# Designing a minibinder for a Desulfurispirillum indicum thioesterase superfamily protein

Target, a thioesterase superfamily protein from Desulfurispirillum indicum: MPSSTFSIILTVRDYECDFQGIVNNAVYMNYLEHARHEFVKSRGLDVVKLAQENINLVLVKAEIEYRASLRSGDTFRVSVHMEPISRVRFLFVQQIHRQSDGKLIIDACMTGASIDEYGKPKAFDEITALLVRDSCQPDPEA

Starting binder: SREIRVSHRNYESADLSGIPERFVPAIRRQLEHYAKQGYDAVVTEKREDGRIYYELTFRNSNGQIIIIRLYDPQ

Predicted starting complex, target first:
């Protein structure tokens, strides 16, 4: 597992599937969102507390490629990588891989925007801080 | 080149008769899911390495965009 990319491991639950045991396509958006929330928590922030401070990161565009399907009981990994697009727009690059064989299930690019309480784009240091301090930074020599 | 335009108000009436049967259930589920959230859709047939896939572009009144690309179903 690459040490530079945040990820979580989940297992498909039966209620997420149709009666043939195939995960409903809409459920994959929930997996992707959950992983983004876990990413934010891993950096010491909480989306609920950010919202209470009128700091919101809203999804403005999603591009999602459904390459394969998950089935009931599959274990899978959801990755999150965040990049700046501008001072107020950020790209989340996410993938879902099945653990048993490593097959790519979902390839996704999510564009988020930071907005204030009035819905207007605004830069926030709290959001920008998510881009810094990757745990995979090289060991400092000094 | 053919686009199928689907209003969130009548998504159930979308004419998918020209789409291979293996794609239809997934397309209908996506159309329904996002229509209930107020998204109008455009369904477009596309190709990657000679293989057909379907691109669903969803737009709502708030300017939010969701693009779904459906490759071979399992």
């Amino acid at each position: 597992m690459p040490s530079s990319t945040f990820s979580i491991i989940l297992t498909v639950r039966d209620y997420e599937c149709d009666f043939q045991g195939i995960v409903n396509n809409a459920v994959y958006m929930n997996y992707l969102e959950h992983a983004r929330h876990e990413f934010v928590k891993s950096r010491g922030l909480d989306v609920v507390k950010l919202a209470q401070e009128n700091i919101n990161l809203v999804l403005v565009k999603a591009e999602i490629e459904y390459r394969a399907s998950l089935r009931s009981g599959d274990t899978f990994r959801v990755s999150v990588h965040m990049e700046p697009i501008s001072r107020v727009r950020f790209l989340f690059v996410q993938q879902i891989h099945r653990q048993s064989d490593g097959k790519l299930i979902i390839d996704a690019c999510m564009t988020g925007a930071s907005i204030d309480e009035y819905g207007k784009p605004k830069a926030f240091d709290e959001i920008t801080a998510l881009l810094v301090r990757d745990s995979c930074q090289p060991d400092p020599e000094a | 080149s053919r686009e199928i335009r689907v209003s969130h108000r009548n998504y159930e009436s979308a004419d998918l008769s020209g789409i291979p049967e293996r794609f239809v259930p997934a397309i209908r589920r996506q159309l329904e899911h996002y229509a209930k959230q107020g998204y109008d859709a455009v369904v477009t047939e596309k190709r990657e390495d000679g293989r057909i896939y379907y691109e669903l572009t969803f737009r709502n009144s708030n300017g939010q965009i969701i693009i779904i690309r459906l490759y071979d179903p399992q």

All structures and binding outcomes here are computed predictions, not measurements.

## Trial 1

Binder Arg69, on strand 4, forms salt bridges with target Glu63 and Glu65 and backbone hydrogen bonds with Ile64 and Tyr66. Binder Leu70 rests against target Tyr66. What do R69M and L70A do together?

Result: Computed binding goes down sharply, and no reliable pose emerges. Lost charge pairing and reduced packing could both contribute.

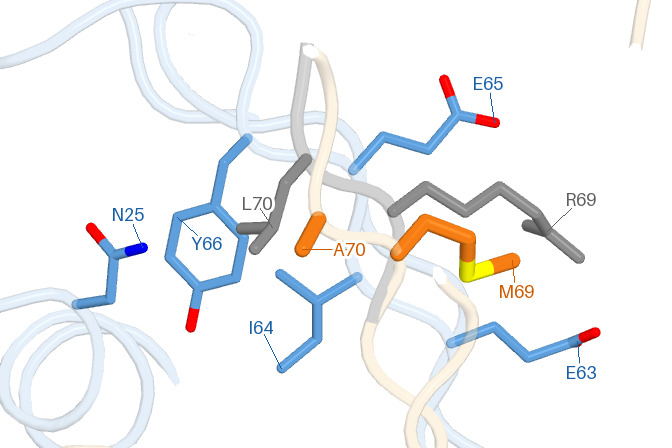
R69M and L70A near target Asn25 and Glu63 to Tyr66, with old side chains gray, new ones orange and target residues blue. The close-ups each come from a single predicted structure, whose polar contacts are dashed; the description keeps to bonds found in a majority of the models.

## Trial 2

Binder Glu48, on strand 2, pairs with target Arg67, while binder Arg69 pairs with Glu63 and Glu65. How does the design fare with E48Q and R69Q?

Result: It is expected to be a much weaker binder, with no dependable placement. Neutral glutamine cannot form salt bridges, a likely cost at either position.

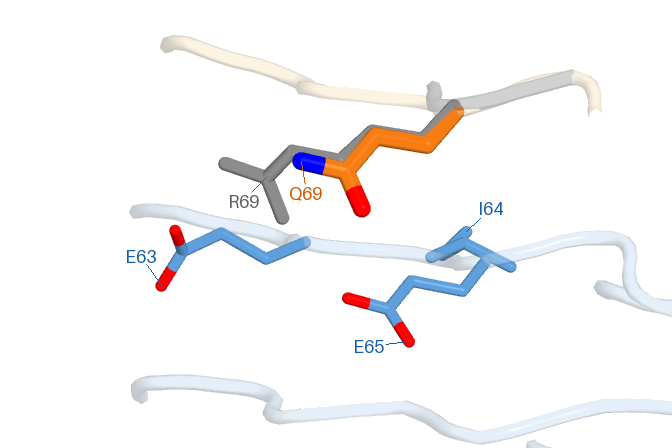
R69Q overlaid on the earlier pose, beside target Glu63, Ile64 and Glu65.

## Trial 3

What happens when R69Y alone puts an aromatic ring beside target Glu63 and Glu65?

Result: The swap is predicted to weaken binding greatly. Tyr69 keeps the backbone bonds and touches Glu65, but both salt bridges vanish, as does the one from binder Glu48 to target Arg67. This acidic patch probably needs a positive partner.

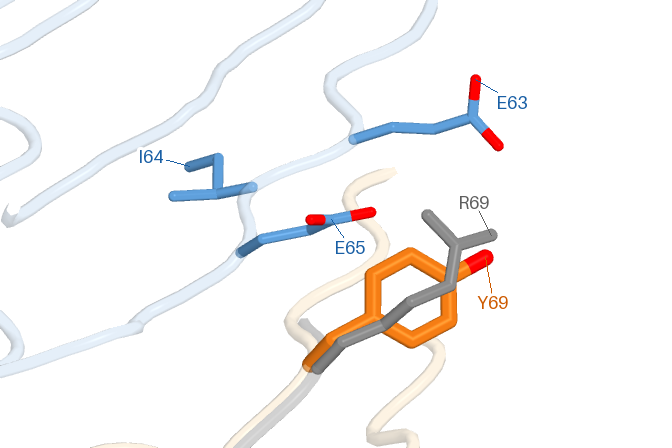
R69Y beside target Glu63, Ile64 and Glu65.

## Trial 4

Binder Gln64, on strand 4, hydrogen-bonds to the backbone of target Leu59, and the terminal Gln74 grazes target Lys103. What follows from Q64Y and Q74F?

Result: The pair is predicted to impair binding. Tyr64 lies against target Val60 without the hydrogen bond, and Phe74 only brushes Ala68 and Ser69. The rings may gain too little packing to repay the lost polar contact.

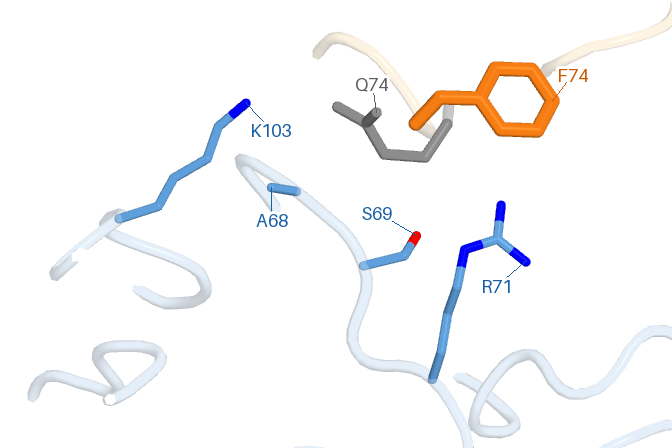
Q74F with target Ala68, Ser69, Arg71 and Lys103.

## Trial 5

E48R reverses the binder charge facing target Arg67, and Q64G removes the side chain bonded to target Leu59. What is the net effect?

Result: Computed binding goes down steeply. Arg48 finds a salt bridge with target Glu65 but sits near the like-charged Arg67, while Gly64 scarcely reaches Val60. Repulsion, the missing bond and glycine's flexibility are all plausible causes.

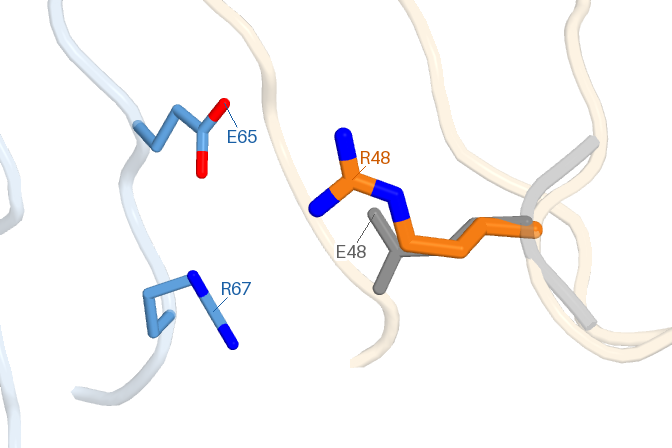
E48R with target Glu65 and Arg67.

## Trial 6

Neither binder Arg29, on helix 1, nor Pro73, in the tail, has a steady target contact. What comes of R29E and P73Q?

Result: The pair is predicted to strengthen binding, and this design becomes the running best. Glu29 touches target Asn25 and hydrogen-bonds to its backbone, and binder Gln30 gains a bond to target Tyr66. Gln73 has no steady contact here. The helix may sit better, though freeing the tail from proline could also matter.

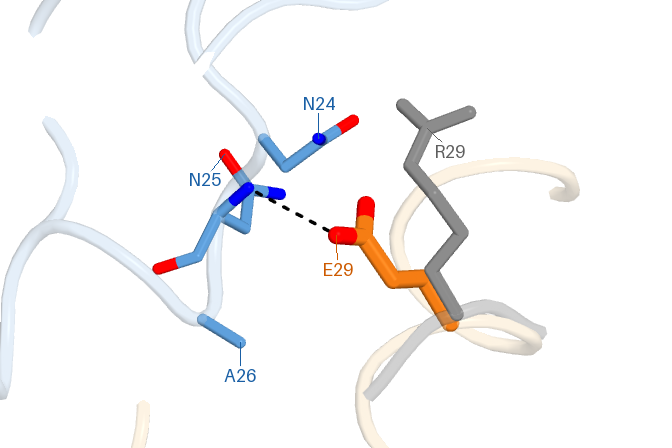
R29E with target Asn24, Asn25 and Ala26.

## Trial 7

Binder Ile68, on strand 4, nestles against target Ile64 and Tyr66. How does I68A change things?

Result: Computed binding goes up, so the swap joins the running best. Ala68 touches only Tyr66. Binder Glu29 moves its hydrogen bond to the backbone of target Ala26, and Gln30 loses its bond to Tyr66. The contacts do not explain the gain, though a smaller side chain may relieve crowding.

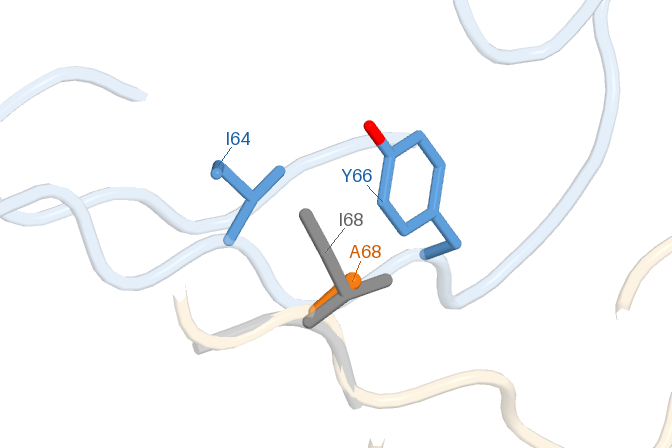
I68A with target Ile64 and Tyr66.

## Trial 8

Binder Ile67 makes backbone bonds with target Ala62 and Ile64 and leans on Glu63. Binder Tyr71 lies across target Glu65, Tyr66 and Arg67, hydrogen-bonding to the last two. What do I67K and Y71K do?

Result: A far weaker binder is expected. Lys67 keeps the old contacts. Lys71 pairs with target Glu65 but crowds the positive Arg67, which loses its salt bridge to binder Glu48. Disturbing that charge network may contribute, as may losing the ring or the isoleucine.

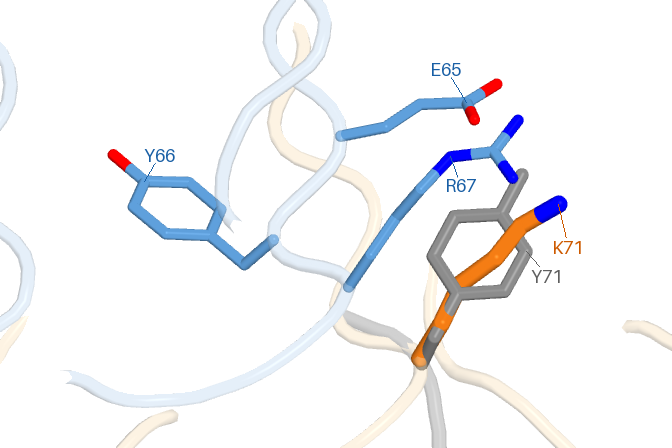
Y71K with target Glu65, Tyr66 and Arg67.

## Trial 9

Binder Arg69 bridges target Glu63 and Glu65. How does R69K compare?

Result: Computed binding is essentially unchanged, and the running best keeps arginine. Lys69 preserves both salt bridges and the backbone bonds. Given the tyrosine result, a long, positive side chain seems to be what counts.

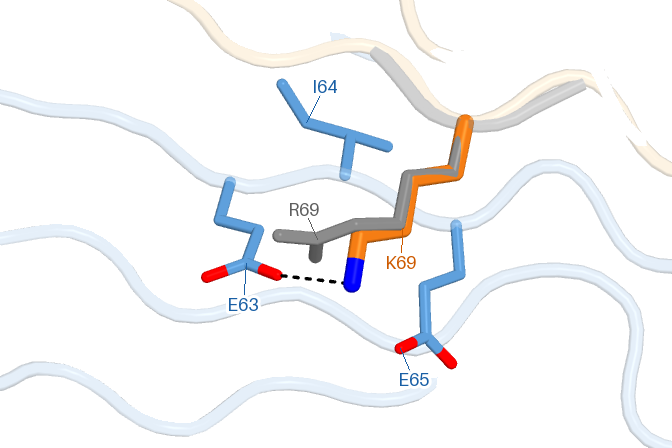
R69K beside target Glu63, Ile64 and Glu65.

## Trial 10

Binder Tyr71 covers target Glu65 to Arg67. What does Y71E, which brings a negative charge, do there?

Result: It is predicted to impair binding severely, leaving no trustworthy pose. With oppositely charged target residues on either side, a broad neutral ring probably fits better than either glutamate or lysine.

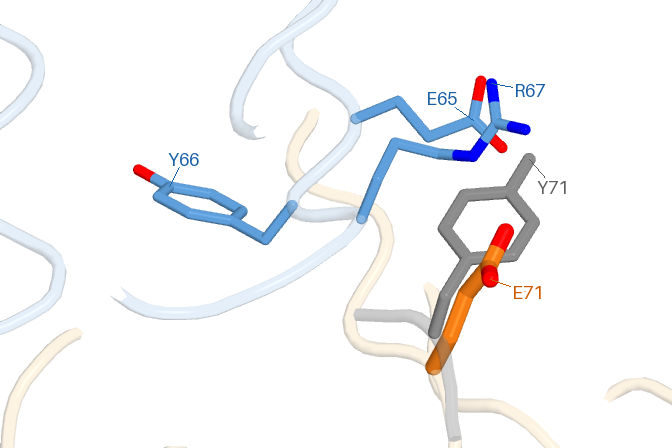
Y71E with target Glu65, Tyr66 and Arg67.

## Trial 11

Binder Glu29 hydrogen-bonds to the backbone of target Ala26. What happens when E29D shortens it?

Result: Computed binding holds about level, and Glu29 stays. Asp29 makes no steady contact, while binder Gln30 regains its bond to target Tyr66. The Glu29 bond appears dispensable, or replaceable.

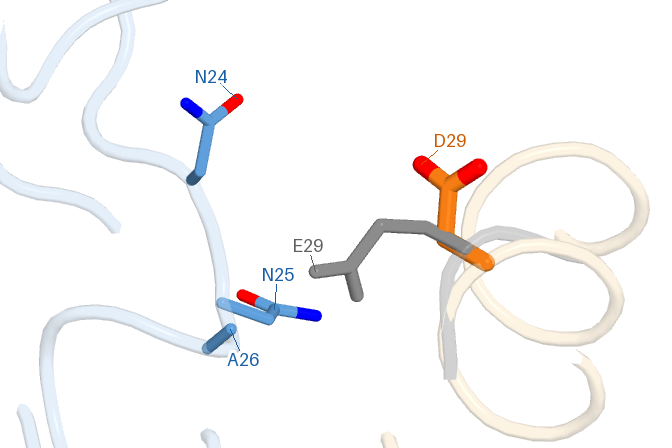
E29D with target Asn24, Asn25 and Ala26.

## Trial 12

Binder Tyr34, on helix 1, just reaches target Met29, and binder Gln64 bonds to Leu59. What is the effect of Y34W with Q64K?

Result: The design is expected to be a weaker binder. Trp34 now packs against Met29, but Lys64 only skims Leu59 and Val60. All three replacements of Gln64 lose its hydrogen bond, which suggests a role for it, although each comes with a second swap.

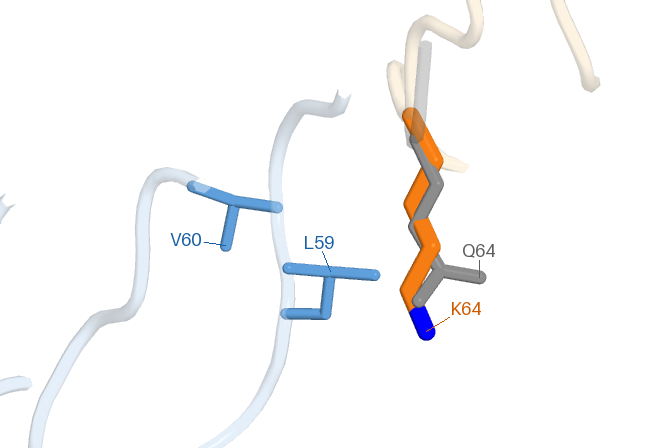
Q64K with target Leu59 and Val60.

## Trial 13

Binder Ile67 pairs its backbone with target Ala62 and Ile64 and touches Glu63. What does I67M do?

Result: Computed binding goes down by a wide margin. Met67 retains those contacts, yet binder Arg69 loses its salt bridge to Glu63. Isoleucine, branched and well suited to strands, may hold this region in shape better than flexible methionine or lysine.

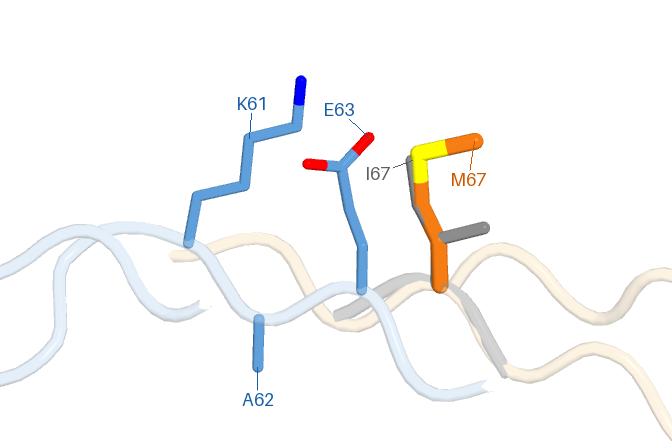
I67M with target Lys61, Ala62 and Glu63.

## Trial 14

Besides its salt bridges, binder Arg69 bonds through its backbone to target Ile64 and Tyr66. How does R69P fare?

Result: It is predicted to weaken binding drastically. The binder adopts a different pose, with Pro69 against target Ser4, Thr5 and Phe6. Proline lacks both the charge and a backbone NH, so it probably breaks the strand pairing.

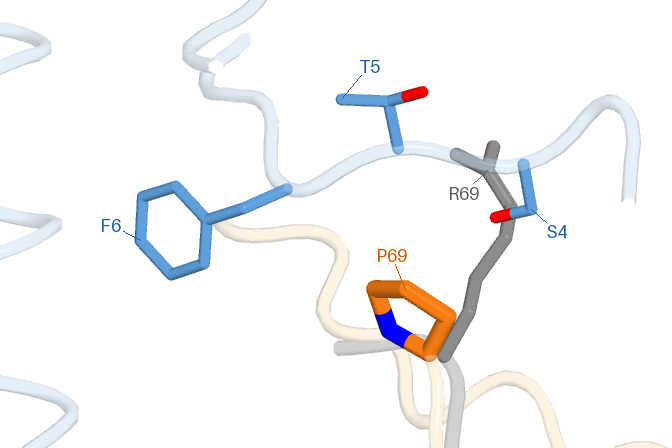
R69P with target Ser4, Thr5 and Phe6, the old binder overlaid on the variant's pose.

## Trial 15

Binder Ile66 lightly touches target Ala62 and Ile64, and binder Ile67 rests on Glu63. What follows from I66S and I67T?

Result: Computed binding goes down heavily. Ser66 hydrogen-bonds to the backbone of Ala62, but Thr67 no longer packs against Glu63. Binder His33, Gln64 and Ile65 lose contacts with target Ala26, Leu59 and Val60, respectively. Smaller, polar side chains seem to loosen this end of the interface. Threonine is branched too, so branching alone may not suffice.

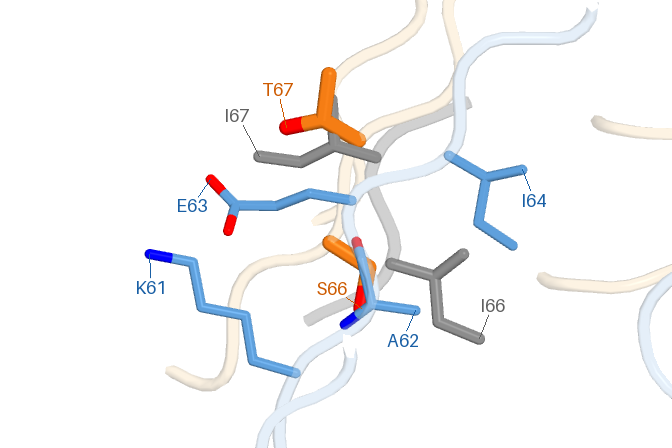
I67T and I66S with target Lys61, Ala62, Glu63 and Ile64.

## Trial 16

Binder Ile66 only grazes target Ala62 and Ile64. What does I66A do by itself?

Result: The swap is predicted to impair binding. Ala66 retains just a faint contact with Ala62. So small a change in contacts explains little, but isoleucine may support the binder's own strand better than alanine or serine.

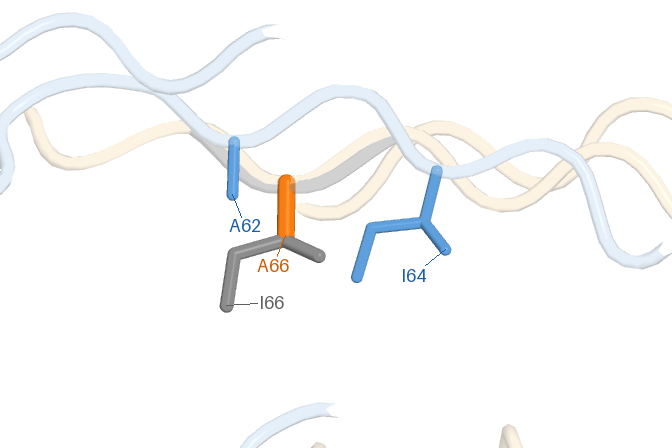
I66A with target Ala62 and Ile64.

## Trial 17

Binder His33, on helix 1, sits against target Ala26. Binder Ile65 makes backbone bonds with target Val60 and Ala62 and touches Lys61. What do H33R and I65V do?

Result: The variant is expected to bind more weakly. Arg33 keeps Ala26 and adds target Met29, while Val65 preserves the old contacts. The contacts offer no explanation, and neither swap can be singled out.

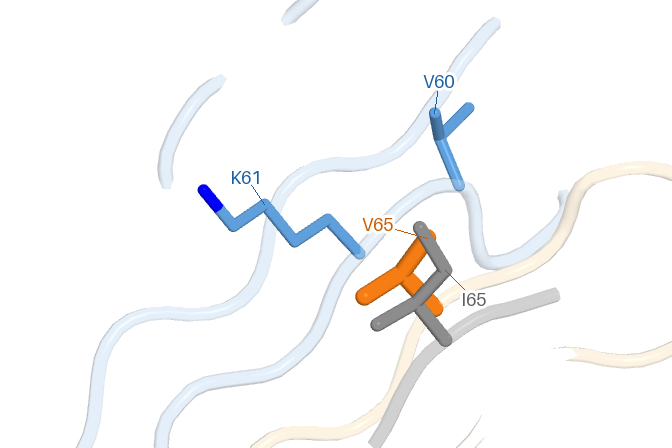
I65V with target Val60 and Lys61.

## Trial 18

Binder Arg9 lies in a loop with no steady target contact. What does the charge reversal R9E do?

Result: Computed binding stays about the same, and the swap is not kept. Glu9 also makes no steady contact, probably because it is too far away.

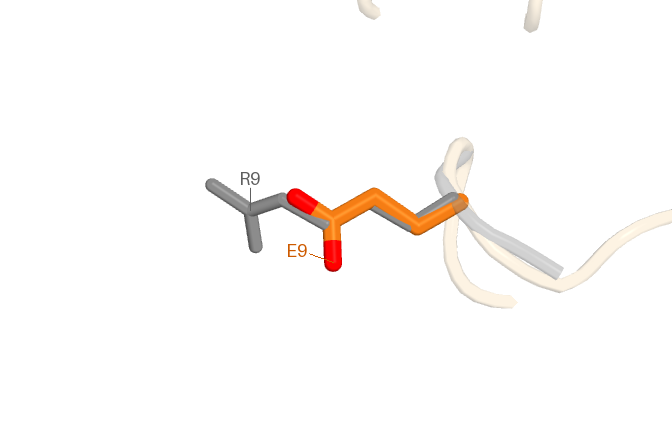
R9E, with no target residue near enough to be drawn.

## The final design

The overall best comes from trial 7 and carries R29E, P73Q and I68A. It is expected to be a much stronger binder than the starting design, and its interface is predicted with confidence.

Final binder: SREIRVSHRNYESADLSGIPERFVPAIREQLEHYAKQGYDAVVTEKREDGRIYYELTFRNSNGQIIIARLYDQQ

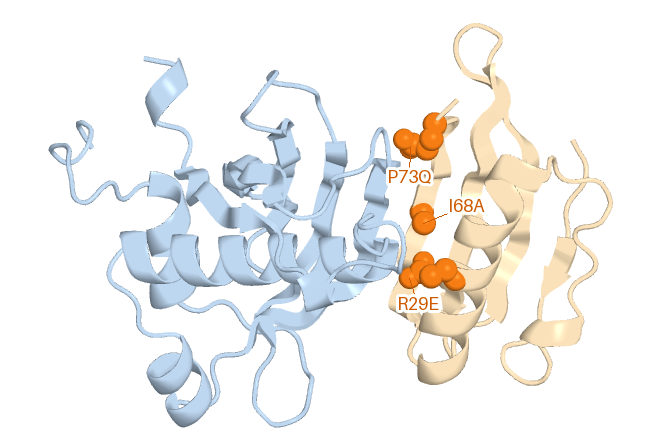
The final complex, with the target pale blue, the binder pale orange and side chains that differ from the start as orange spheres.

## What this target wants

The predictions favor a binder strand paired with target Val60 to Tyr66 through the backbones of binder residues 65, 67, 69 and 71. Position 69 needs arginine or lysine to meet target Glu63 and Glu65. Position 71 does best with tyrosine across Glu65 to Arg67, positions 66 and 67 with isoleucine, and position 68 with the smaller alanine facing Tyr66.

Evidence from paired swaps, which is less certain, supports keeping binder Glu48 opposite target Arg67, Gln64 by Leu59, Leu70 on Tyr66, and His33 and Ile65 as they are. It also favors Glu29 together with Gln73, which in the final model touches target Ala68 and bonds to the backbone of Tyr66. Aspartate serves about as well at 29.

The predictions argue against uncharged residues at 69, charged ones at 71, positive charge near target Arg67, and proline in the pairing strand. Added contacts are no guarantee of better computed binding when the strand pairing or its salt bridges suffer.